# Exploring a minibinder interface on an Onchocerca CNOT1_HEAT protein

Our target is a CNOT1_HEAT domain-containing protein from Onchocerca, possibly just one domain of it: MQHSKLTGQNRAFVLSTVNRVLEHNQTPQDLDEQQALLIINLATQEMTLSKENDDWPQAACNVLVTLAKRSRFVGHVMEALLQKFPPGQISSPHRYIILTLANVAEHNAVGFVPFLTDILSRAISVLPHIKTDFYRYAWAHALRAFCESVREYVSASAMTKTENDKNGSGDNHIEDEQVKS

We start from this 74-residue minibinder: SEEEEQEEKDNLLLIKIVVRLAKLEKAVKKQGKGSKPLIKLIRLAMKAAIILIKGSKNAEKMMKILKKELKKVN

The two are predicted to dock like this:
């Protein structure tokens, strides 16, 4: 018991420390791609080996999300997550795969949305077979995050267009009902 | 009974999501150009949410609410 608890706490500490280092090194050239791939694969493996009451897999999730915020690494993170959610299965992937997908959607919609069609296609096979309230809630939460990522993606395109329009002419001109000068 | 109340709350949130996605699809269709993959994605997301609602204990009640709300989008 105590050895297992201490090992889990050490894993959480190491993963949290890796996450803090990654957050402080925001420049794109600081992290070698091979080092990032190693971190991604280890974090994904560690989270899927976790037991129900382990608290260290959240640290693995946070590492993956931190890397996924960067356009350079989001594709690698998504591919690693999807290897743990292969097509054609009717059982849910591990709960932390569901959580991490939702968190990537929340923090990088632009990088996440290109994978969403594949995710939903796989989810279609799983959702009719969910029998526990725990997994119903997890999927409901994830679907909300996925849908919000689509809206954010569309809004980001519209925001770019609006910003260009403001550069072009009047500051107070609005399409809704701008009647004054 | 508490489990049924939580399930109903989850379903009402999913219904709101489906309605918002239906509005988004309509807006994307009005833009017209090159939006077919995005429209397919929106429809898949609605389908997934509906499947989850249909698997619930109160599915018939929730589907009636959903159909009523979707008519308002058109």
């Amino acid at each position: 018991m105590q050895h297992s608890k201490l090992t889990g706490q050490n894993r959480a500490f190491v993963l949290s420390t890796v996450n803090r280092v990654l957050e402080h090194n925001q420049t794109p050239q600081d992290l070698d791609e091979q080092q990032a791939l190693l971190i991604i694969n280890l974090a994904t493996q560690e989270m899927t080996l976790s037991k129900e009451n382990d608290d260290w897999p959240q640290a693995a999730c946070n590492v993956l999300v931190t890397l996924a915020k960067r356009s350079r690494f989001v594709g690698h993170v998504m591919e690693a997550l999807l290897q743990k959610f292969p097509p054609g299965q009717i059982s849910s992937p591990h709960r932390y795969i569901i959580l991490t997908l939702a968190n990537v959607a929340e923090h990088n919609a632009v990088g996440f949305v290109p994978f969403l069609t594949d995710i939903l296609s796989r989810a279609i096979s799983v959702l009719p077979h969910i029998k526990t309230d725990f997994y119903r809630y997890a999927w409901a939460h994830a679907l909300r995050a996925f849908c919000e990522s689509v809206r954010e993606y569309v809004s980001a395109s519209a925001m770019t267009k609006t910003e260009n329009d403001k550069n072009g002419s009047g500051d107070n001109h609005i399409e809704d009902e701008q009647v004054k000068s | 009974s508490e489990e049924e109340e939580q399930e109903e709350k989850d379903n009402l949130l999913l219904i709101k999501i489906v309605v918002r996605l239906a509005k988004l699809e309509k807006a994307v269709k009005k833009q017209g150009k090159g939006s077919k993959p995005l429209i397919k994605l929106i429809r898949l997301a609605m389908k997934a949410a509906i499947i989850l609602i249909k698997g619930s204990k109160n599915a018939e009640k929730m589907m009636k609410i959903l159909k009523k709300e979707l008519k308002k989008v058109n």

The target's site is helical. It offers hydrophobic side chains, including L116, L120, I124, L127, L143 and V150, alongside the charged D133, R136, R144, E148 and R151. The binder meets it with two helices. Every residue we discuss numbered above 100 is the target's, and the rest are the binder's.

Each mutant is built on, and compared with, the best design so far, which we call the current lead. All structures and binding outcomes here are computed, and confirming them would take experiments.

## E3K + L52E + S56T

In the starting binder, E3 lies near the like-charged D133, and loop residue S56 grazes R136. L52, on helix 2, rests against R136, W139 and A140, while its backbone hydrogen-bonds to R136. This mutant ranks far worse, with no reliable binding pose. A charge in place of the packed leucine is a plausible cause, though the swaps are not separated.

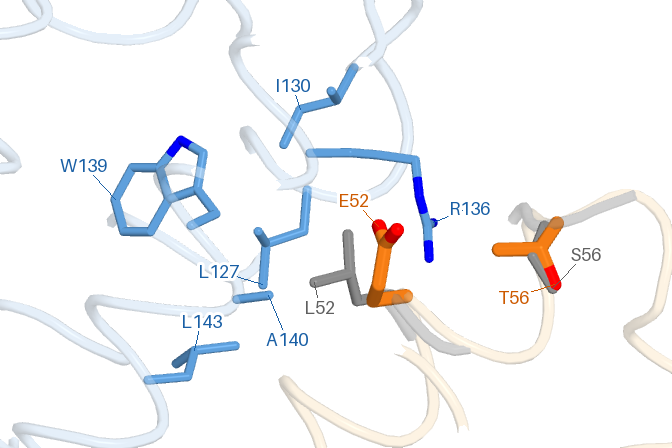
L52E + S56T overlaid on the lead's pose near R136, W139 and A140, with old side chains gray, new ones orange and target residues blue. Dashes in these pictures mark polar contacts in a single prediction; the text follows the consensus of the predictions, so the two can differ.

## R20I + L44K + L52I

R20, on helix 1, forms a salt bridge with E148 and sits near R151. L44 covers T117 and L120, and L52 meets R136, W139 and A140. Together the swaps are predicted to be highly damaging, and the binder's placement becomes uncertain. Losing the salt bridge and putting lysine against L120 could both contribute.

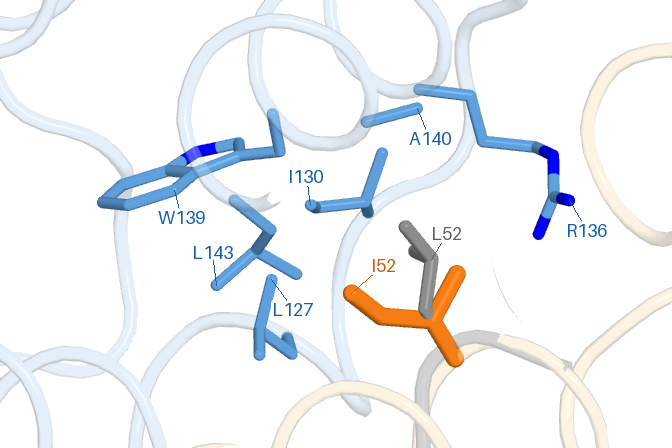
L52I overlaid on the lead's pose beside target R136, W139 and A140.

## L52Q

Now only L52 changes, at its contact with R136, W139 and A140. Glutamine ranks worse and yields no dependable pose. Because it is roughly leucine's size but polar, we can infer that this patch prefers a hydrophobic partner.

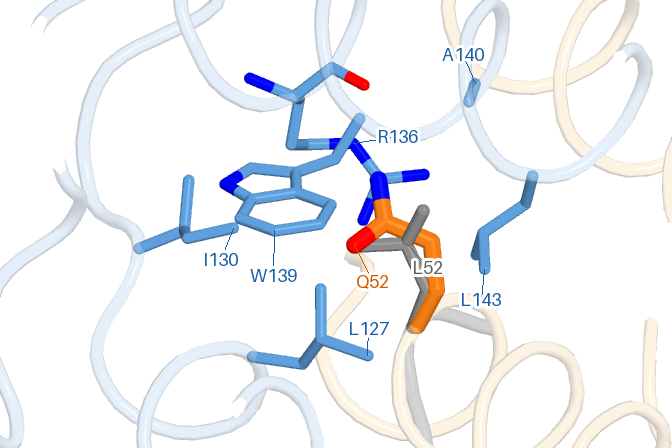
L52Q superimposed on the lead's pose among target L127, R136 and W139.

## E3R + I51P + L52K

E3 neighbors D133, I51 lies across I124, L127 and P128, and L52 occupies the patch by W139. The combination is predicted to be strongly deleterious. No clear complex emerges. Proline probably disturbs helix 2, and lysine brings charge to a hydrophobic contact, so any benefit from arginine near D133 could be hidden.

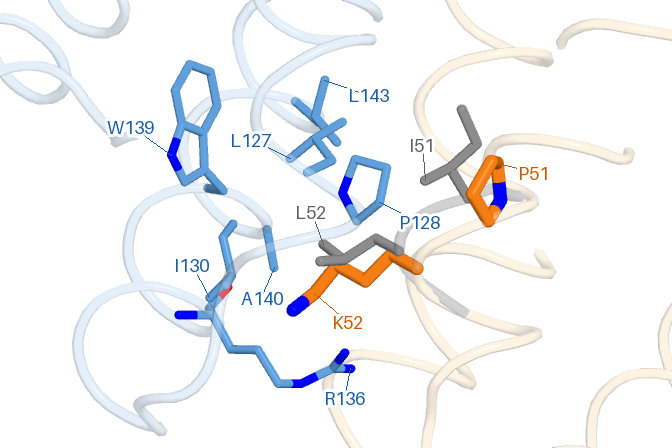
I51P + L52K overlaid on the lead's pose near target L127, P128 and W139.

## A48F

A48, on helix 2, only brushes L120, I124, L127 and L143. Is there room for a ring? The mutant ranks far worse and cannot be placed with confidence. Those light contacts likely mark a tight space, where a small side chain lets the helix approach the target.

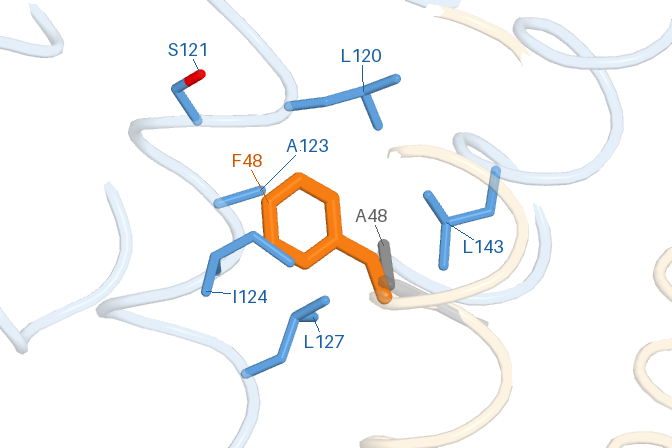
A48F superimposed on the lead's pose among target L120, I124, L127 and L143.

## L21P + L41Y + A48L

L21, on helix 1, touches C147. On helix 2, L41 meets L116, T117 and V150, and A48 skims the surface around L143. These swaps are predicted to be severely damaging, leaving no trustworthy pose. Proline within a helix and extra bulk at 48 are both suspects, so we cannot judge the tyrosine alone.

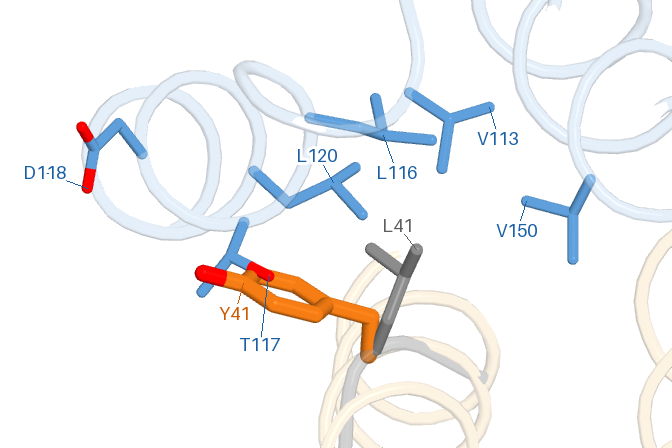
L41Y overlaid on the lead's pose near target L116, T117 and V150.

## R20Y + L41F + L52A

Here we change R20, which pairs with E148, L41, which contacts L116, T117 and V150, and L52 beside W139. The mutant ranks worse, and its binding geometry is unresolved. It gives up a charge and much of leucine's packing surface, either of which might account for the drop.

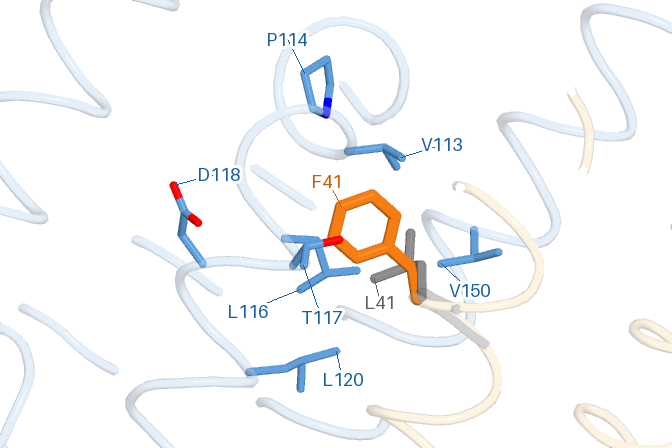
L41F superimposed on the lead's pose near target L116, T117 and L120.

## E7M

E7, on helix 1, holds a negative charge close to D133. Methionine is predicted to be deleterious, with no reliable pose to inspect. We might have expected relief from repulsion to help, and the contacts do not explain why it fails to.

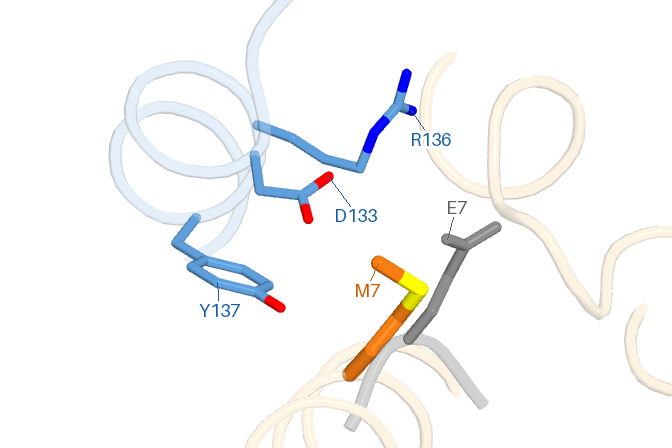
E7M with target D133, R136 and Y137.

## L21M

L21 sits against C147, and this swap keeps the position hydrophobic. The mutant ranks far worse. Its placement is uncertain, but perhaps branched leucine fits here in a way that the longer, more flexible methionine cannot.

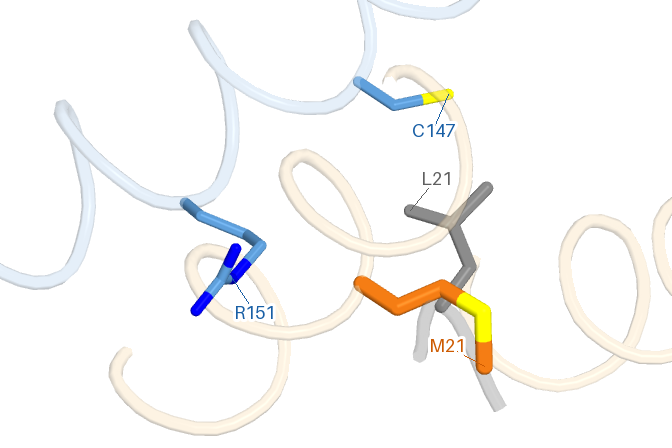
L21M overlaid on the lead's pose beside target C147 and R151.

## R20K + K36E + I51L

R20 pairs with E148 near R151, K36 on helix 2 has no lasting target contact, and I51 touches I124, L127 and P128. This mutant ranks far better and becomes the current lead.

K20 now lies against R151 despite their like charges, without the salt bridge in this model. L51 retains I124 and L127, E36 stays off the target, and the binder's I17 shifts from R144 to E148. Leucine suits a helix better than isoleucine, which may help, but no single swap can take the credit.

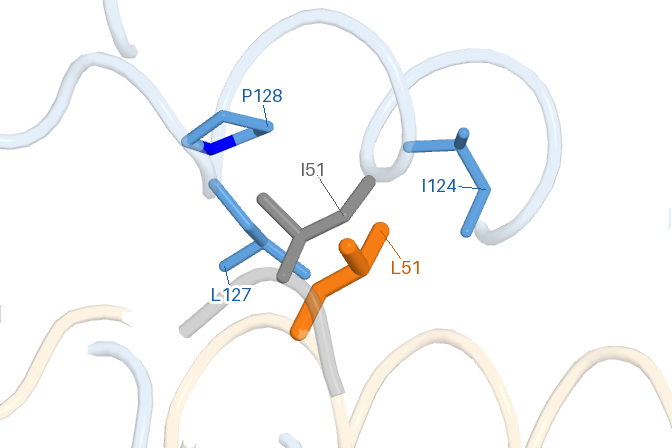
I51L with target I124, L127 and P128.

## D10V

In the current lead, D10 on helix 1 rests against A140. Valine is predicted to be beneficial, and we carry it forward. It packs against R136 and Y137. Elsewhere, N11 gains a hydrogen bond to R136, L13 reaches A140 and I17 reaches L143, while a few contacts lapse, including Q6 with Y137. A nonpolar side chain is probably easier to bury here than a carboxylate.

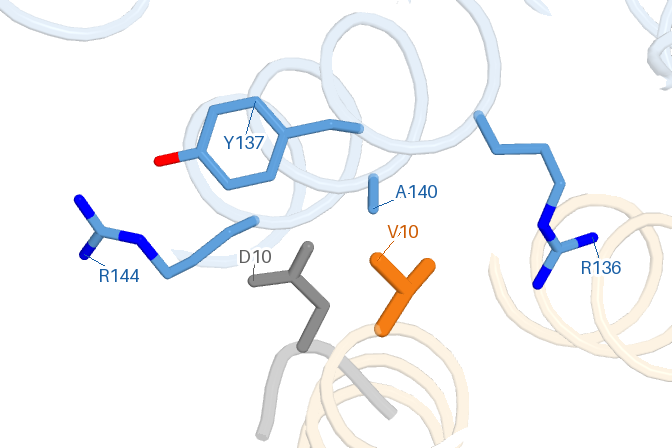
D10V among target R136, Y137 and A140.

## L51Y + L52Y

L51 currently touches I124 and P128, while L52 nestles among L127, I130, R136, W139 and A140. The pair of tyrosines ranks worse. Y51 keeps the same partners, and Y52 trades I130 for L143 and adds a hydrogen bond to R136's backbone. E7 and S56 also engage R136, but N11, L13 and I17 lose their recent gains. The rings may therefore be accommodated at the expense of helix 1.

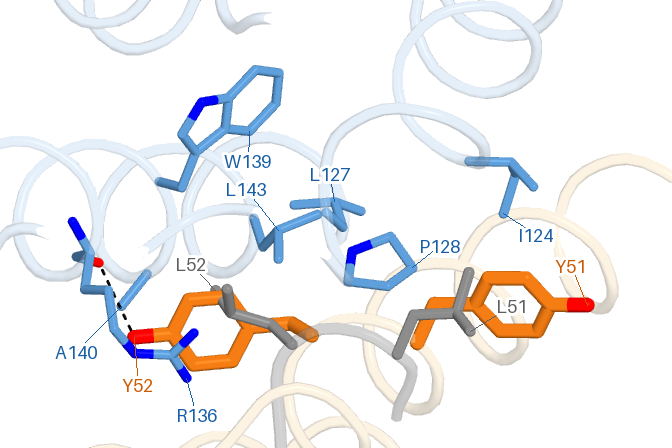
L51Y + L52Y with target I124, P128, R136 and W139.

## L52A

This swap shortens L52 within its pocket of L127, I130, R136, W139 and A140. It is predicted to be very damaging, and no convincing pose remains. Alanine could still make the backbone hydrogen bond to R136, so the side chain's packing appears to matter in its own right.

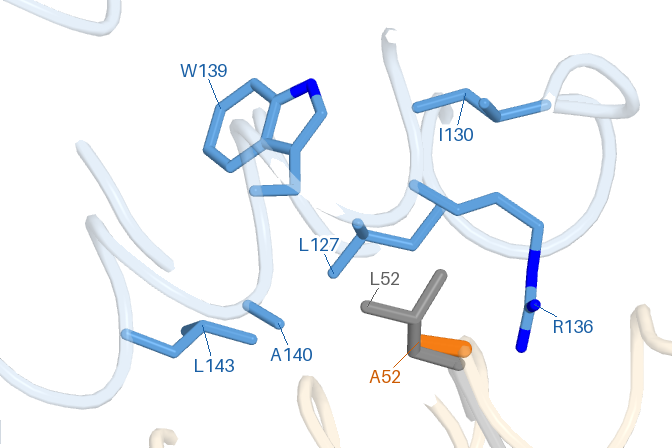
L52A among target L127, I130, R136, W139 and A140.

## E7Y + N11E + K33Y

E7 grazes R136, N11 hydrogen-bonds to it, and loop residue K33 just reaches K161. The result ranks far worse than the current lead. Y7 lies against D133 and Y137, but neither E11 nor Y33 holds a steady contact, and L13 leaves A140. Losing N11's hydrogen bond may matter, as may losing E7, whose replacement with methionine also ranks worse.

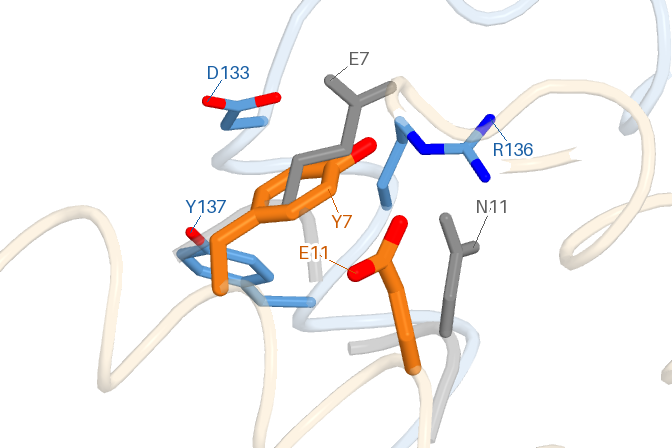
E7Y + N11E beside target D133, R136 and Y137.

## L41I + A49S

On helix 2, L41 contacts L116 and T117, and A49 lightly touches L143. The pair is predicted to be advantageous, giving us a new current lead. I41 and S49 keep those same partners. Around them, Q6 gains Y137, L38 gains Y153 and A48 settles against L143, though L13 loses A140. This suggests a subtle reseating of the helices, which either swap could cause.

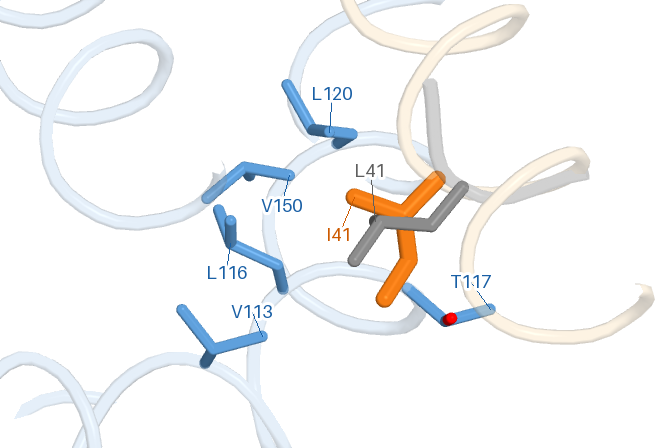
L41I with target L116, T117, L120 and V150.

## S49E

The newly installed S49 makes only glancing contact with L143. With glutamate there, the mutant ranks far worse. E49 presses against L143, while L13 loses R144, I17 loses L143 and I41 loses T117. A larger, charged group beside this leucine probably disrupts packing along both helices.

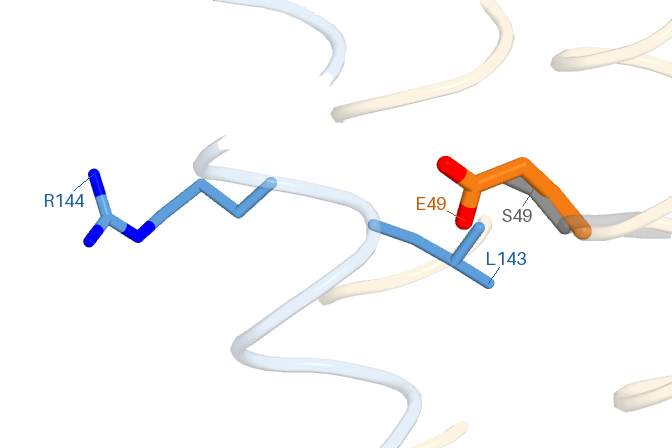
S49E beside target L143 and R144.

## V28Y + G55Q

V28, on helix 1, touches V154, and G55, on helix 2, hydrogen-bonds through its backbone to R136. These swaps are predicted to be strongly deleterious. Y28 still meets V154, but Q55 lacks the hydrogen bond and only skims L127, I130 and R136. L24 loses V150 and R151, and I42 also loses V150. Added bulk at either end could be prying the interface apart.

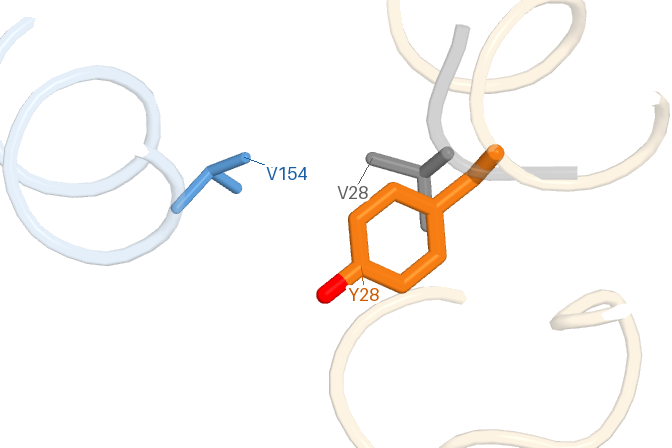
V28Y with target V154.

## I41N + A48L

I41 sits against L116 and T117, and A48 against L143. The mutant ranks far worse, with no well-defined complex. Asparagine makes a hydrophobic contact polar, and leucine may crowd position 48 as we suspect phenylalanine does. Either could be responsible.

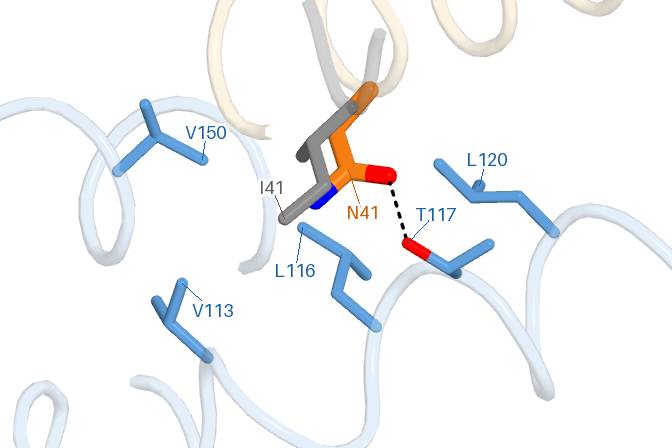
I41N near target L116, T117 and L120.

## What this target wants from a binder

The best design carries D10V + R20K + K36E + L41I + A49S + I51L. It ranks far better than the start, and its interface is predicted with confidence.

Here is its sequence: SEEEEQEEKVNLLLIKIVVKLAKLEKAVKKQGKGSEPLIKIIRLAMKASILLIKGSKNAEKMMKILKKELKKVN

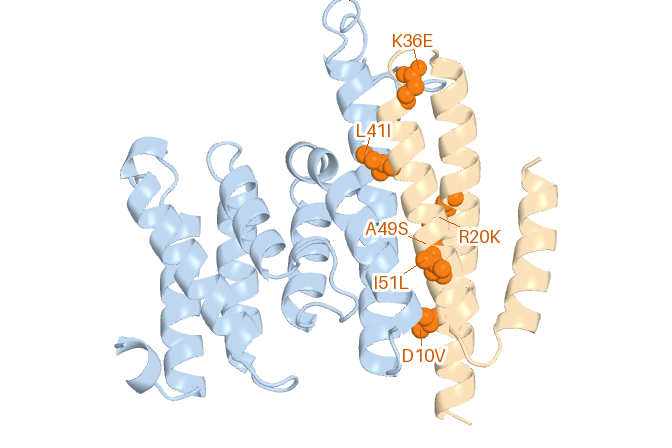
The whole final complex, with the target pale blue, the binder pale orange and side chains that differ from the start as orange spheres.

The predictions favor a closely fitted hydrophobic face spanning two helices. On helix 1, V10 meets Y137, L14 meets A140, I17 and L21 cover C147, and L24 reaches V150. On helix 2, I41 and L44 cover the patch formed by L116, T117 and L120, L51 meets I124 and P128, and L52 fills the pocket beside W139. Polar contacts accompany this packing: K20 pairs with E148 in the final model, and the backbones of L52 and G55 hydrogen-bond to R136.

Single swaps give the clearest guidance, favoring valine at 10, leucine at 21 and 52, small side chains at 48 and 49 and, for unclear reasons, glutamate over methionine at 7. The swaps to K20, E36, I41, S49 and L51 show gains only in combination.

The predictions disfavor a polar or shortened side chain at 52, bulk at 48 and glutamate against L143. Combined swaps also suggest avoiding proline in the helices and aromatic rings on this face. For this target, predicted binding is best served by aliphatic side chains matched in size and shape to the space available.